Substitutions in a minibinder against Trichoplax dihydroneopterin aldolase

The target is dihydroneopterin aldolase from Trichoplax: MAHILIKDLTMQAFVGIREEEFRNPQTVVLSLKIFTDINLARQKDDIHYTLNYVKVIEEIRLIVKRQHHKLLEYLGGDIISHLFASFDAIQHIELKVIKPKVVPDTKEVGVLISQDRSSYEAQ

The starting minibinder is: SRKMTLDELFEYVLEVAKEYFEEFSPELFSRLANFLWYNAALVLMGRGKPLEEVLEELREELEEVEEEVAERAIEKFREAWEEVVKVVQ

In silico complex, binder last:
Amino acid sequence: MAHILIKDLTMQAFVGIREEEFRNPQTVVLSLKIFTDINLARQKDDIHYTLNYVKVIEEIRLIVKRQHHKLLEYLGGDIISHLFASFDAIQHIELKVIKPKVVPDTKEVGVLISQDRSSYEAQ
Amino acid sequence: SRKMTLDELFEYVLEVAKEYFEEFSPELFSRLANFLWYNAALVLMGRGKPLEEVLEELREELEEVEEEVAERAIEKFREAWEEVVKVVQ
């Protein structure tokens, strides 16, 4: 099963628990591997047979900025659940959510989440 | 005839939020700003809801908020919406 890669999608979002974080958006960086069946798109050059990554990115922007997320874990879960709900073709998601420049002596801090559609549907 | 991007809309909504929502607590500020942006983004994408439905959802979001503060927040949200709708329609 192949995947669509979205690497280092960067946006401003309200995240965190500090007062200034409720008043000011923070930079978050998202990377995703989205697993879907692309067999027909590999055989026929027709956009109806593939996942539309432009629409996927639009839905990510919507859910990330829909509310304030105190925890990156919650933000990541919210993104994954929304993508499963919005795109029936998605079978598995690997997501990295990071905040750059948050802790001295580290390059990045964040969360890595992997989830199957079967696990999403069991909830 | 250039269509505003979602990122450009976010920057504009932040300016409006600072004008209309600054009087509220930090948590309520971010909640109102995000709710304003989200609903304006839906309008821009052709998926918008009628304002009265948006306001009813906001009332539900603010059920735990003290009633006088919630009513003030809904009043300010409506005023902010009038500014934002000018750029998404």
């Amino acid at each position: 099963m192949a995947h669509i890669l979205i690497k280092d999608l960067t946006m401003q979002a309200f995240v965190g628990i500090r007062e200034e974080e409720f008043r000011n958006p923070q930079t978050v960086v998202l990377s995703l591997k989205i697993f879907t069946d692309i067999n027909l798109a590999r055989q026929k050059d027709d956009i109806h047979y593939t996942l539309n990554y432009v629409k996927v990115i639009e839905e990510i922007r919507l859910i990330v900025k829909r509310q304030h997320h105190k925890l990156l874990e919650y933000l990541g879960g919210d993104i994954i659940s929304h993508l499963f709900a919005s795109f029936d073709a998605i079978q598995h998601i690997e997501l990295k959510v990071i905040k750059p420049k948050v802790v001295p002596d580290t390059k990045e801090v964040g969360v890595l989440i992997s989830q199957d559609r079967s696990s999403y549907e069991a909830q | 005839s250039r269509k505003m991007t979602l990122d450009e809309l976010f920057e504009y909504v932040l300016e409006v939020a600072k004008e209309y929502f600054e009087e509220f607590s930090p948590e309520l500020f971010s909640r109102l700003a995000n709710f304003l942006w989200y609903n304006a983004a839906l309008v821009l994408m052709g998926r918008g809801k009628p304002l009265e439905e948006v306001l009813e959802e906001l009332r539900e979001e603010l059920e735990e908020v003290e009633e006088e503060v919630a009513e003030r927040a809904i009043e300010k949200f409506r005023e902010a919406w009038e500014e934002v709708v000018k750029v998404v329609q």

All structures and binding outcomes here are computed predictions, and none has been checked by experiment.

1. The Y38L mutant is predicted to be a worse binder than the starting design, our initial template. Binder Tyr38, on helix 2, lies against target Leu62 and Arg66. Leucine keeps only Arg66, and binder Leu6 also loses target Arg61. A flat ring with a polar edge may suit the arginine's neighborhood better than an aliphatic group does.

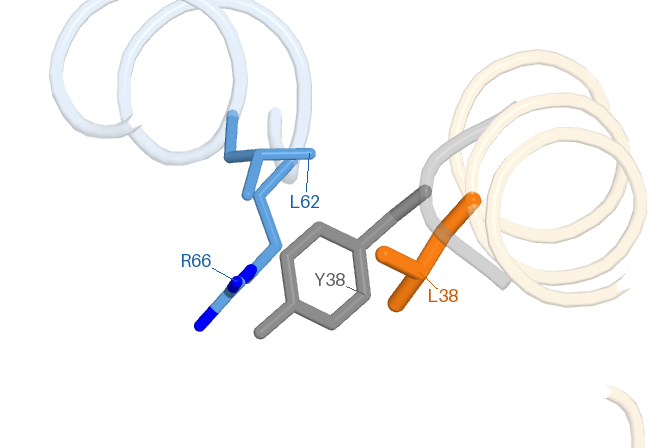
Y38L beside target Leu62 and Arg66, with the old side chain gray, the new one orange and target residues blue. Dashes in these pictures mark polar contacts in a single prediction; the description keeps to bonds found in a majority of the models.

2. With S30G and F35Y, predicted binding is greatly diminished. Binder Ser30, on helix 2, nestles among target Phe14, Phe22 and His68 and hydrogen bonds to the histidine, whereas glycine only grazes Phe22. Binder position 35 hardly reaches target Arg66 with either ring, so the likelier cause is glycine, which removes the hydroxyl and can loosen a helix.

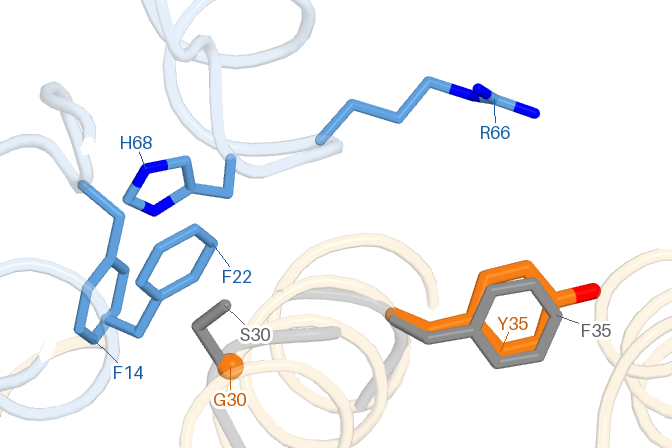
S30G and F35Y with target Phe14, Phe22, Arg66 and His68.

3. The P26F, R47K mutant is expected to bind less tightly than the template. Phenylalanine meets the same target residues as proline (Glu19, Phe22 and Arg23), and lysine keeps the loop's salt bridge to target Glu59. The losses lie elsewhere: binder Glu22 gives up its backbone hydrogen bond to target Arg23, and binder Leu42 leaves target Leu62. Proline may help shape the start of helix 2, though its effect is not isolated.

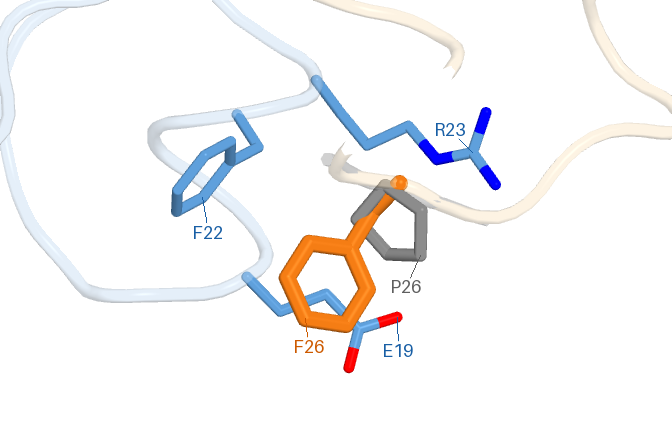
P26F with target Glu19, Phe22 and Arg23.

4. In the modelled complex, E22K with N34H is strongly affinity-reducing. Binder Glu22 offers target Arg23 a salt bridge and a backbone hydrogen bond, and the like-charged lysine makes neither. On helix 2, binder His34 reaches target His68, while binder Ser30 loses its hold on that histidine and on target Phe14. Charge repulsion and crowding could both contribute.

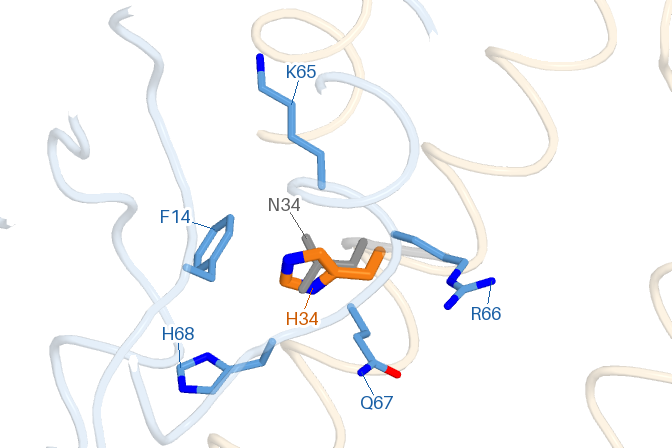
N34H with target Phe14, Lys65, Arg66, Gln67 and His68.

5. Combining E27F and Y38V hurts predicted binding. Phenylalanine at binder position 27 still touches target Phe22 but cannot replace the glutamate's salt bridge to target Lys70. Valine, like leucine before it, keeps target Arg66 and loses Leu62. The hydrogen bond from binder Ser30 to target His68 also goes, leaving several plausible causes.

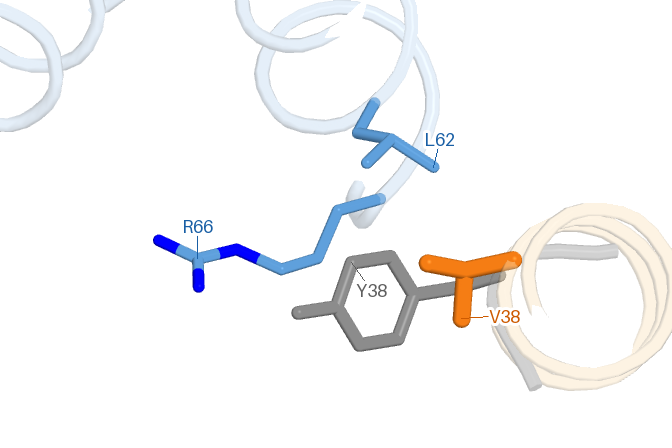
Y38V with target Leu62 and Arg66.

6. The N34S mutant is predicted to be a better binder than the template. Binder Asn34 touches target Phe14, Lys65, Arg66 and Gln67, while serine touches only Gln67. The contacts alone do not explain the gain, but a smaller residue may sit more comfortably against this stretch. N34S becomes part of the template.

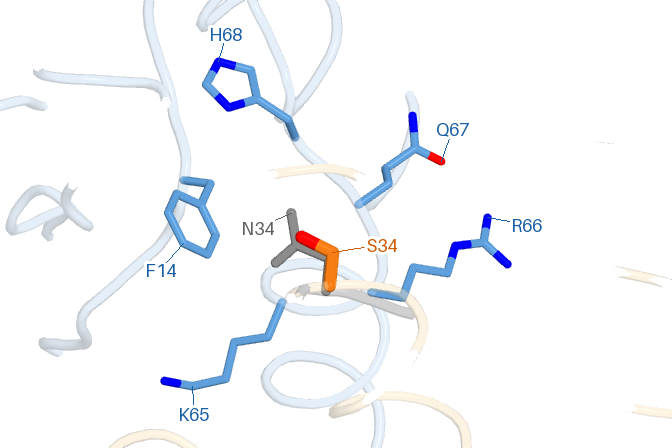
N34S with target Phe14, Lys65, Arg66, Gln67 and His68.

7. With L14F and W37F, predicted binding is enhanced. On helix 1, binder Leu14 reaches only target Pro25 in the template, whereas phenylalanine also covers target Phe14 and Asn24. On helix 2, the smaller ring at position 37 keeps target Lys65 and releases Leu62. Binder Leu6 now reaches that leucine, and binder Phe10 gains target Ala13, suggesting that helix 1 settles more closely. Neither substitution can be credited alone, and both are carried forward.

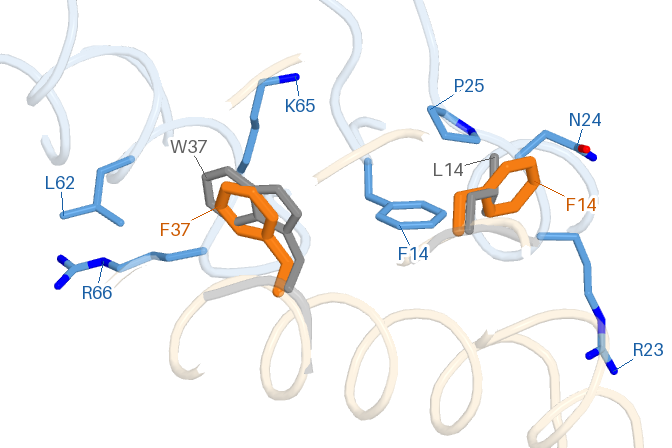
L14F and W37F with target Phe14, Asn24, Pro25, Leu62 and Lys65.

8. The E22Y, S30Q mutant is expected to bind far less tightly than the template. Binder Tyr22 retains the backbone hydrogen bond to target Arg23 and rests against it. Glutamine keeps the neighbors of binder Ser30 but loses the hydrogen bond to target His68, while binder Pro26 and Phe29 part from target Phe22 and Phe14, respectively. The longer side chain probably fits poorly here.

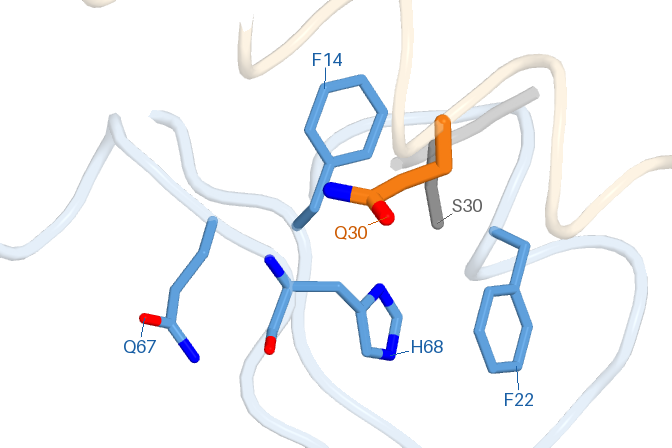
S30Q with target Phe14, Phe22, Gln67 and His68.

9. F14D with P26I is modelled as affinity-reducing. Binder Asp14 keeps target Pro25 but loses target Phe14 and Asn24, putting a charge beside a largely nonpolar patch. Isoleucine retains proline's contacts, yet the backbone bond from binder Glu22 to target Arg23 disappears, as in the mutant containing P26F. A new hydrogen bond from binder Lys18 to that arginine's backbone apparently cannot compensate.

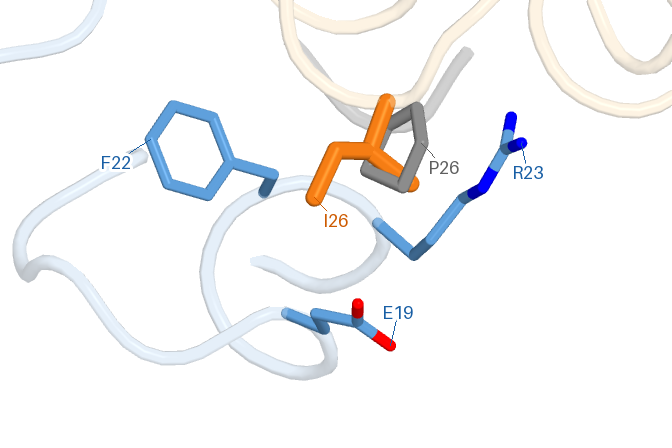
P26I with target Glu19, Phe22 and Arg23.

10. The F14Y substitution is neutral for predicted binding. Tyrosine preserves the ring's packing against target Phe14, Asn24 and Pro25, and adds hydrogen bonds to Asn24 and the backbone of target Arg23. These may only repay the cost of taking the hydroxyl out of water. The template keeps phenylalanine.

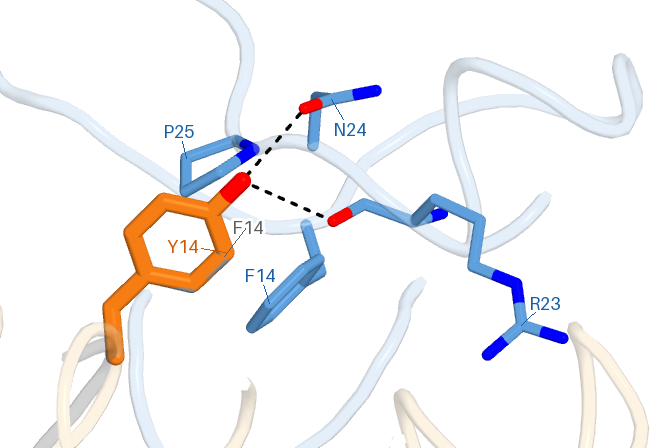
F14Y with target Phe14, Arg23, Asn24 and Pro25.

11. The Y38H mutant is predicted to be about as good a binder as the template, which stays unchanged. Histidine keeps target Arg66 and loses Leu62, while binder Phe37 picks up Arg66. Leucine loses the same contact and fares worse on the earlier template, so a polar ring here may matter more than reaching target Leu62.

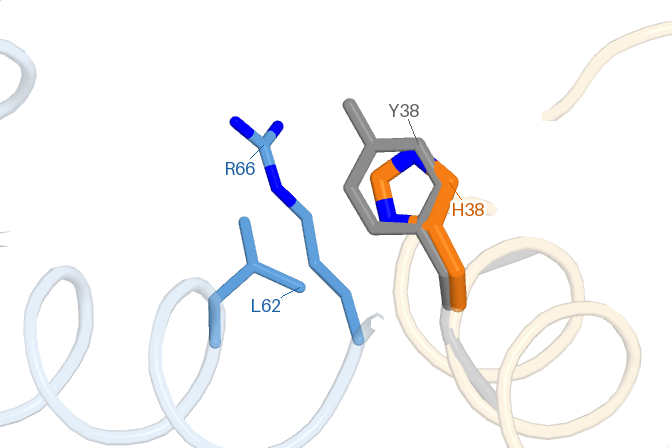
Y38H with target Leu62 and Arg66.

12. With F14V and M45L, predicted binding is preserved. Valine still meets target Phe14 and Pro25, and although it loses target Asn24, binder Lys18 now hydrogen bonds to that residue. Binder Leu45 covers target Glu58 and Leu62 as methionine does. A ring thus seems optional at binder position 14, but neither substitution is adopted.

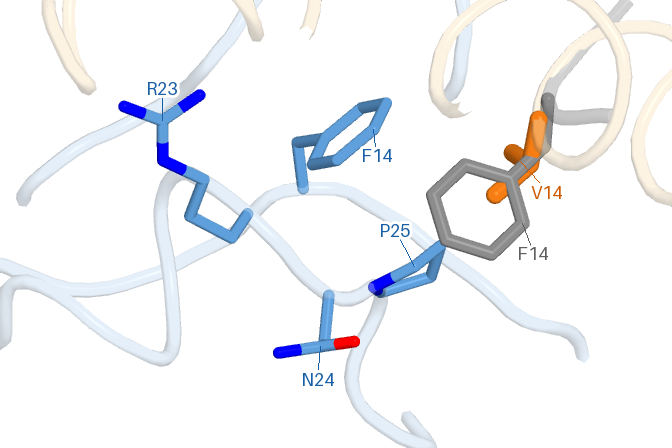
F14V with target Phe14, Arg23, Asn24 and Pro25.

13. The F29N mutant is expected to bind less tightly than the template. Binder Phe29, on helix 2, lies against target Phe14 and Arg23, while asparagine finds no lasting partner on the target. Binder Glu22 and Phe24 also lose their backbone hydrogen bonds to Arg23, suggesting that the ring helps hold the arginine against the binder's loop.

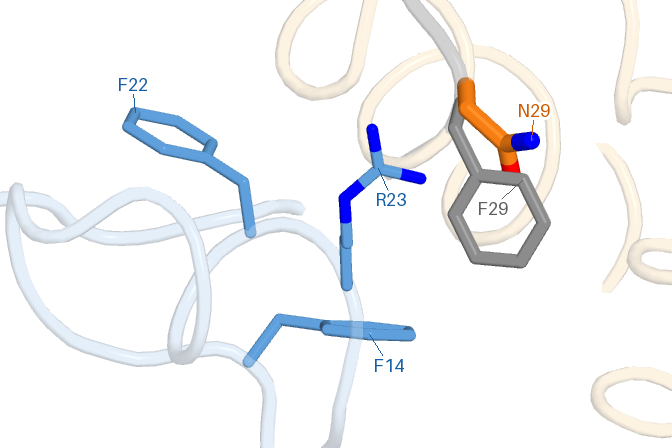
F29N with target Phe14, Phe22 and Arg23.

14. In the modelled complex, the double reversion F14L, S34N is affinity-reducing. Leucine loses target Asn24, asparagine adds target Arg66, and binder Leu6 and Phe10 surrender target Leu62 and Ala13, respectively. This agrees with the earlier preference for serine and suggests that binder Phe37 alone does not secure the extra helix 1 contacts.

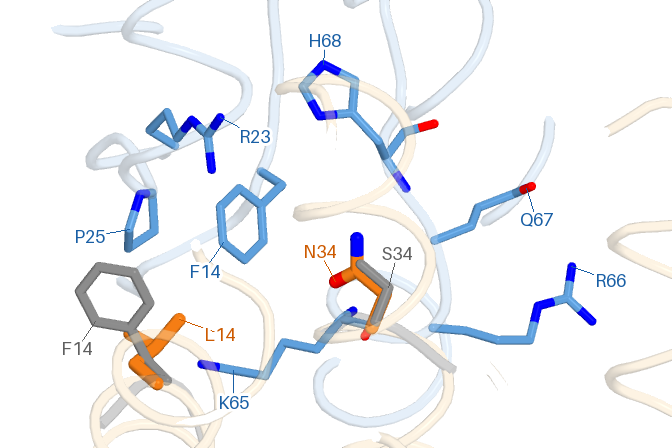
S34N and F14L with target Phe14, Pro25, Arg66 and Gln67.

15. Combining E27N and F37Q hurts predicted binding. Neutral asparagine stays against target Phe22 but forfeits the salt bridge to Lys70. Glutamine still touches target Lys65, yet that lysine's salt bridge with binder Asp7 is lost, as is binder Leu6's contact with target Leu62. Either weaker charge pairing or the missing ring could be responsible.

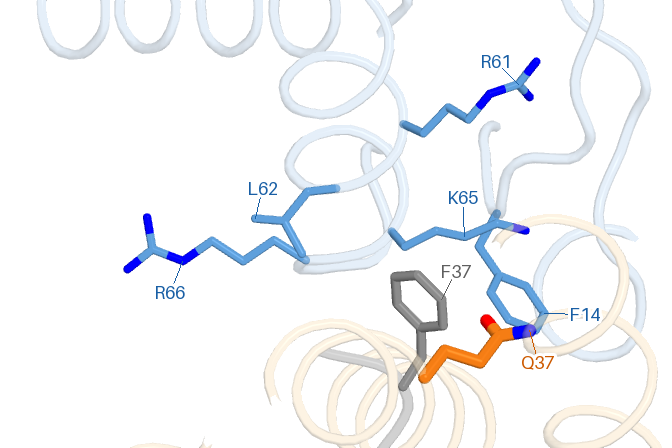
F37Q with target Phe14, Arg61, Leu62, Lys65 and Arg66.

16. The F10V, A33N mutant is predicted to be a far worse binder than the template. Binder Phe10 spans target Gln12, Ala13, Phe14, Pro25 and Lys65 from helix 1, and valine reaches only Lys65. Binder Asn33 keeps alanine's contact with target Phe14 but brings a polar amide to that ring. The lost aromatic coverage looks important, though the effects are not separated.

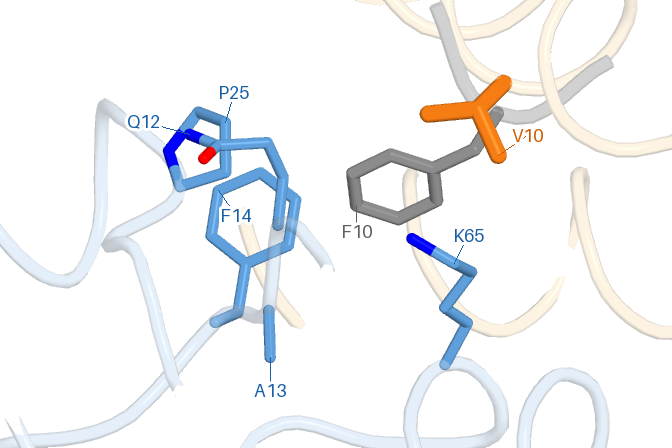
F10V with target Gln12, Ala13, Phe14, Pro25 and Lys65.

17. With F37H, predicted binding is diminished. Histidine still rests on target Lys65, but binder Leu6, Asp7 and Phe10 lose packing against target Leu62, Arg61 and Ala13, respectively. A nonpolar ring probably suits the lysine's hydrocarbon stem better and helps seat helix 1.

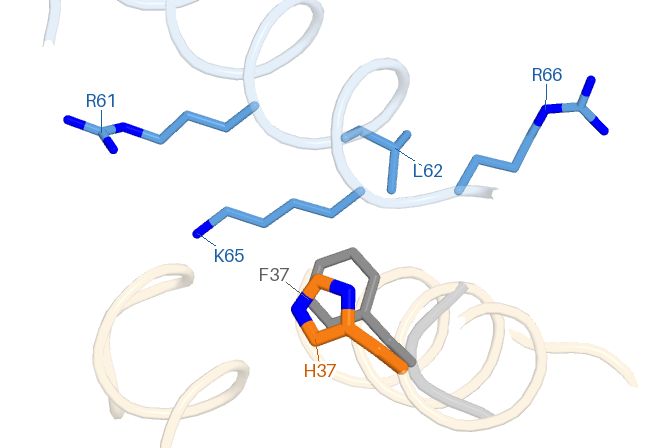
F37H with target Arg61, Leu62, Lys65 and Arg66.

18. E27D with M45Q is modelled as affinity-neutral, and the template stands. Aspartate keeps target Phe22 without bridging to Lys70, and glutamine only brushes target Glu58 and Leu62, where methionine packs. Both interactions therefore look dispensable, although a negative charge at binder position 27 may still help.

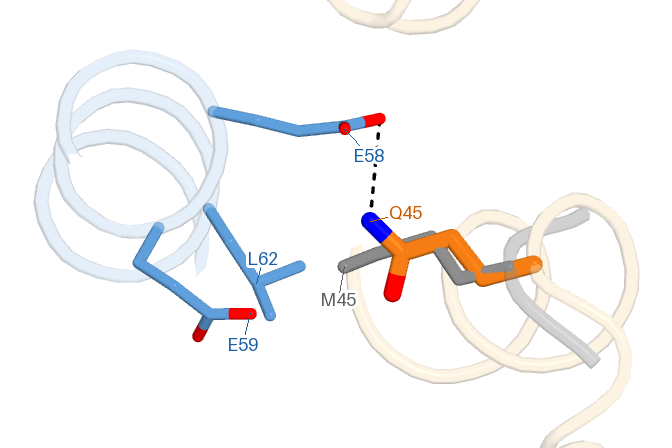
M45Q with target Glu58, Glu59 and Leu62.

19. The F10W substitution hurts predicted binding. Tryptophan covers most of phenylalanine's site but misses target Ala13. Binder Asp7 loses its salt bridge to target Lys65 and its packing against Arg61, and binder Leu6 leaves target Leu62. The larger ring may push this end of helix 1 away.

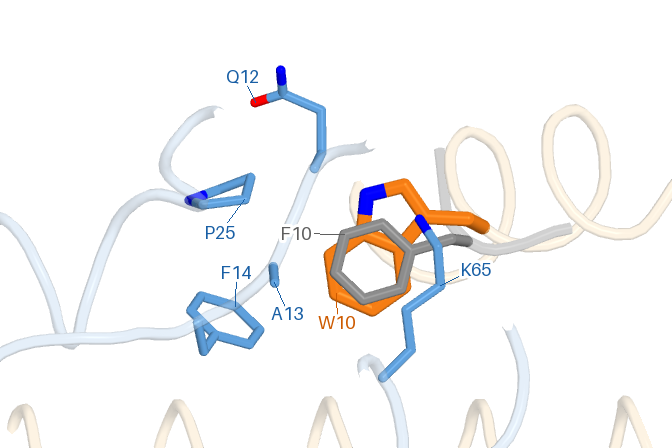
F10W with target Gln12, Ala13, Phe14, Pro25 and Lys65.

The best design overall is mutant 7, which carries L14F, N34S and W37F. Its interface is modelled with confidence, and it is predicted to bind better than the starting design.

Its sequence is: SRKMTLDELFEYVFEVAKEYFEEFSPELFSRLASFLFYNAALVLMGRGKPLEEVLEELREELEEVEEEVAERAIEKFREAWEEVVKVVQ

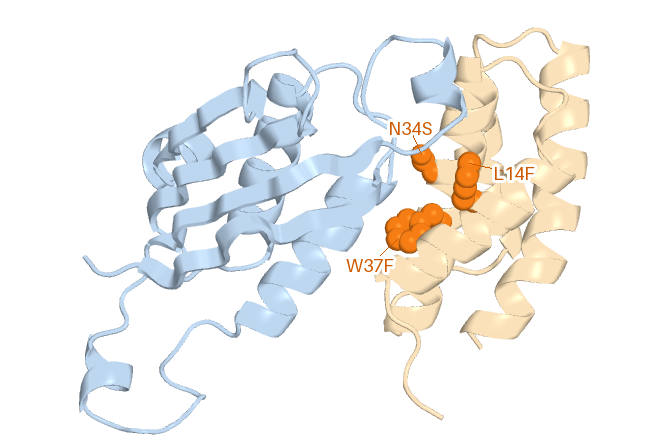
The final complex, with the target pale blue, the binder pale orange and the side chains changed by L14F, N34S and W37F as orange spheres.

Against this target, the predictions favor nonpolar coverage around target Phe14 and Pro25. The binder supplies it with Phe10, Phe29, Ala33 and a hydrophobic or aromatic residue at position 14. Fit seems to matter more than bulk: phenylalanine does better than tryptophan at binder position 10, and better than histidine at position 37, beside target Lys65.

Near target Gln67 and His68, the predictions favor serine at binder positions 30 and 34, with Ser30 hydrogen bonding to the histidine. Tyrosine or histidine serves at binder position 38, beside target Arg66. The best design also retains Pro26, the loop backbone bonds to target Arg23, and the salt bridges from binder Asp7 to target Arg61 and Lys65. Binder position 45 appears tolerant.

Single substitutions in the binder argue against tryptophan at 10, asparagine at 29 or 34, histidine at 37 and leucine at 38. Paired substitutions warn, less conclusively, against shrinking Phe10, charging position 14, replacing Pro26 or Ser30, and removing the negative charge at 27. Extra contacts or hydrogen bonds do not by themselves improve predicted binding.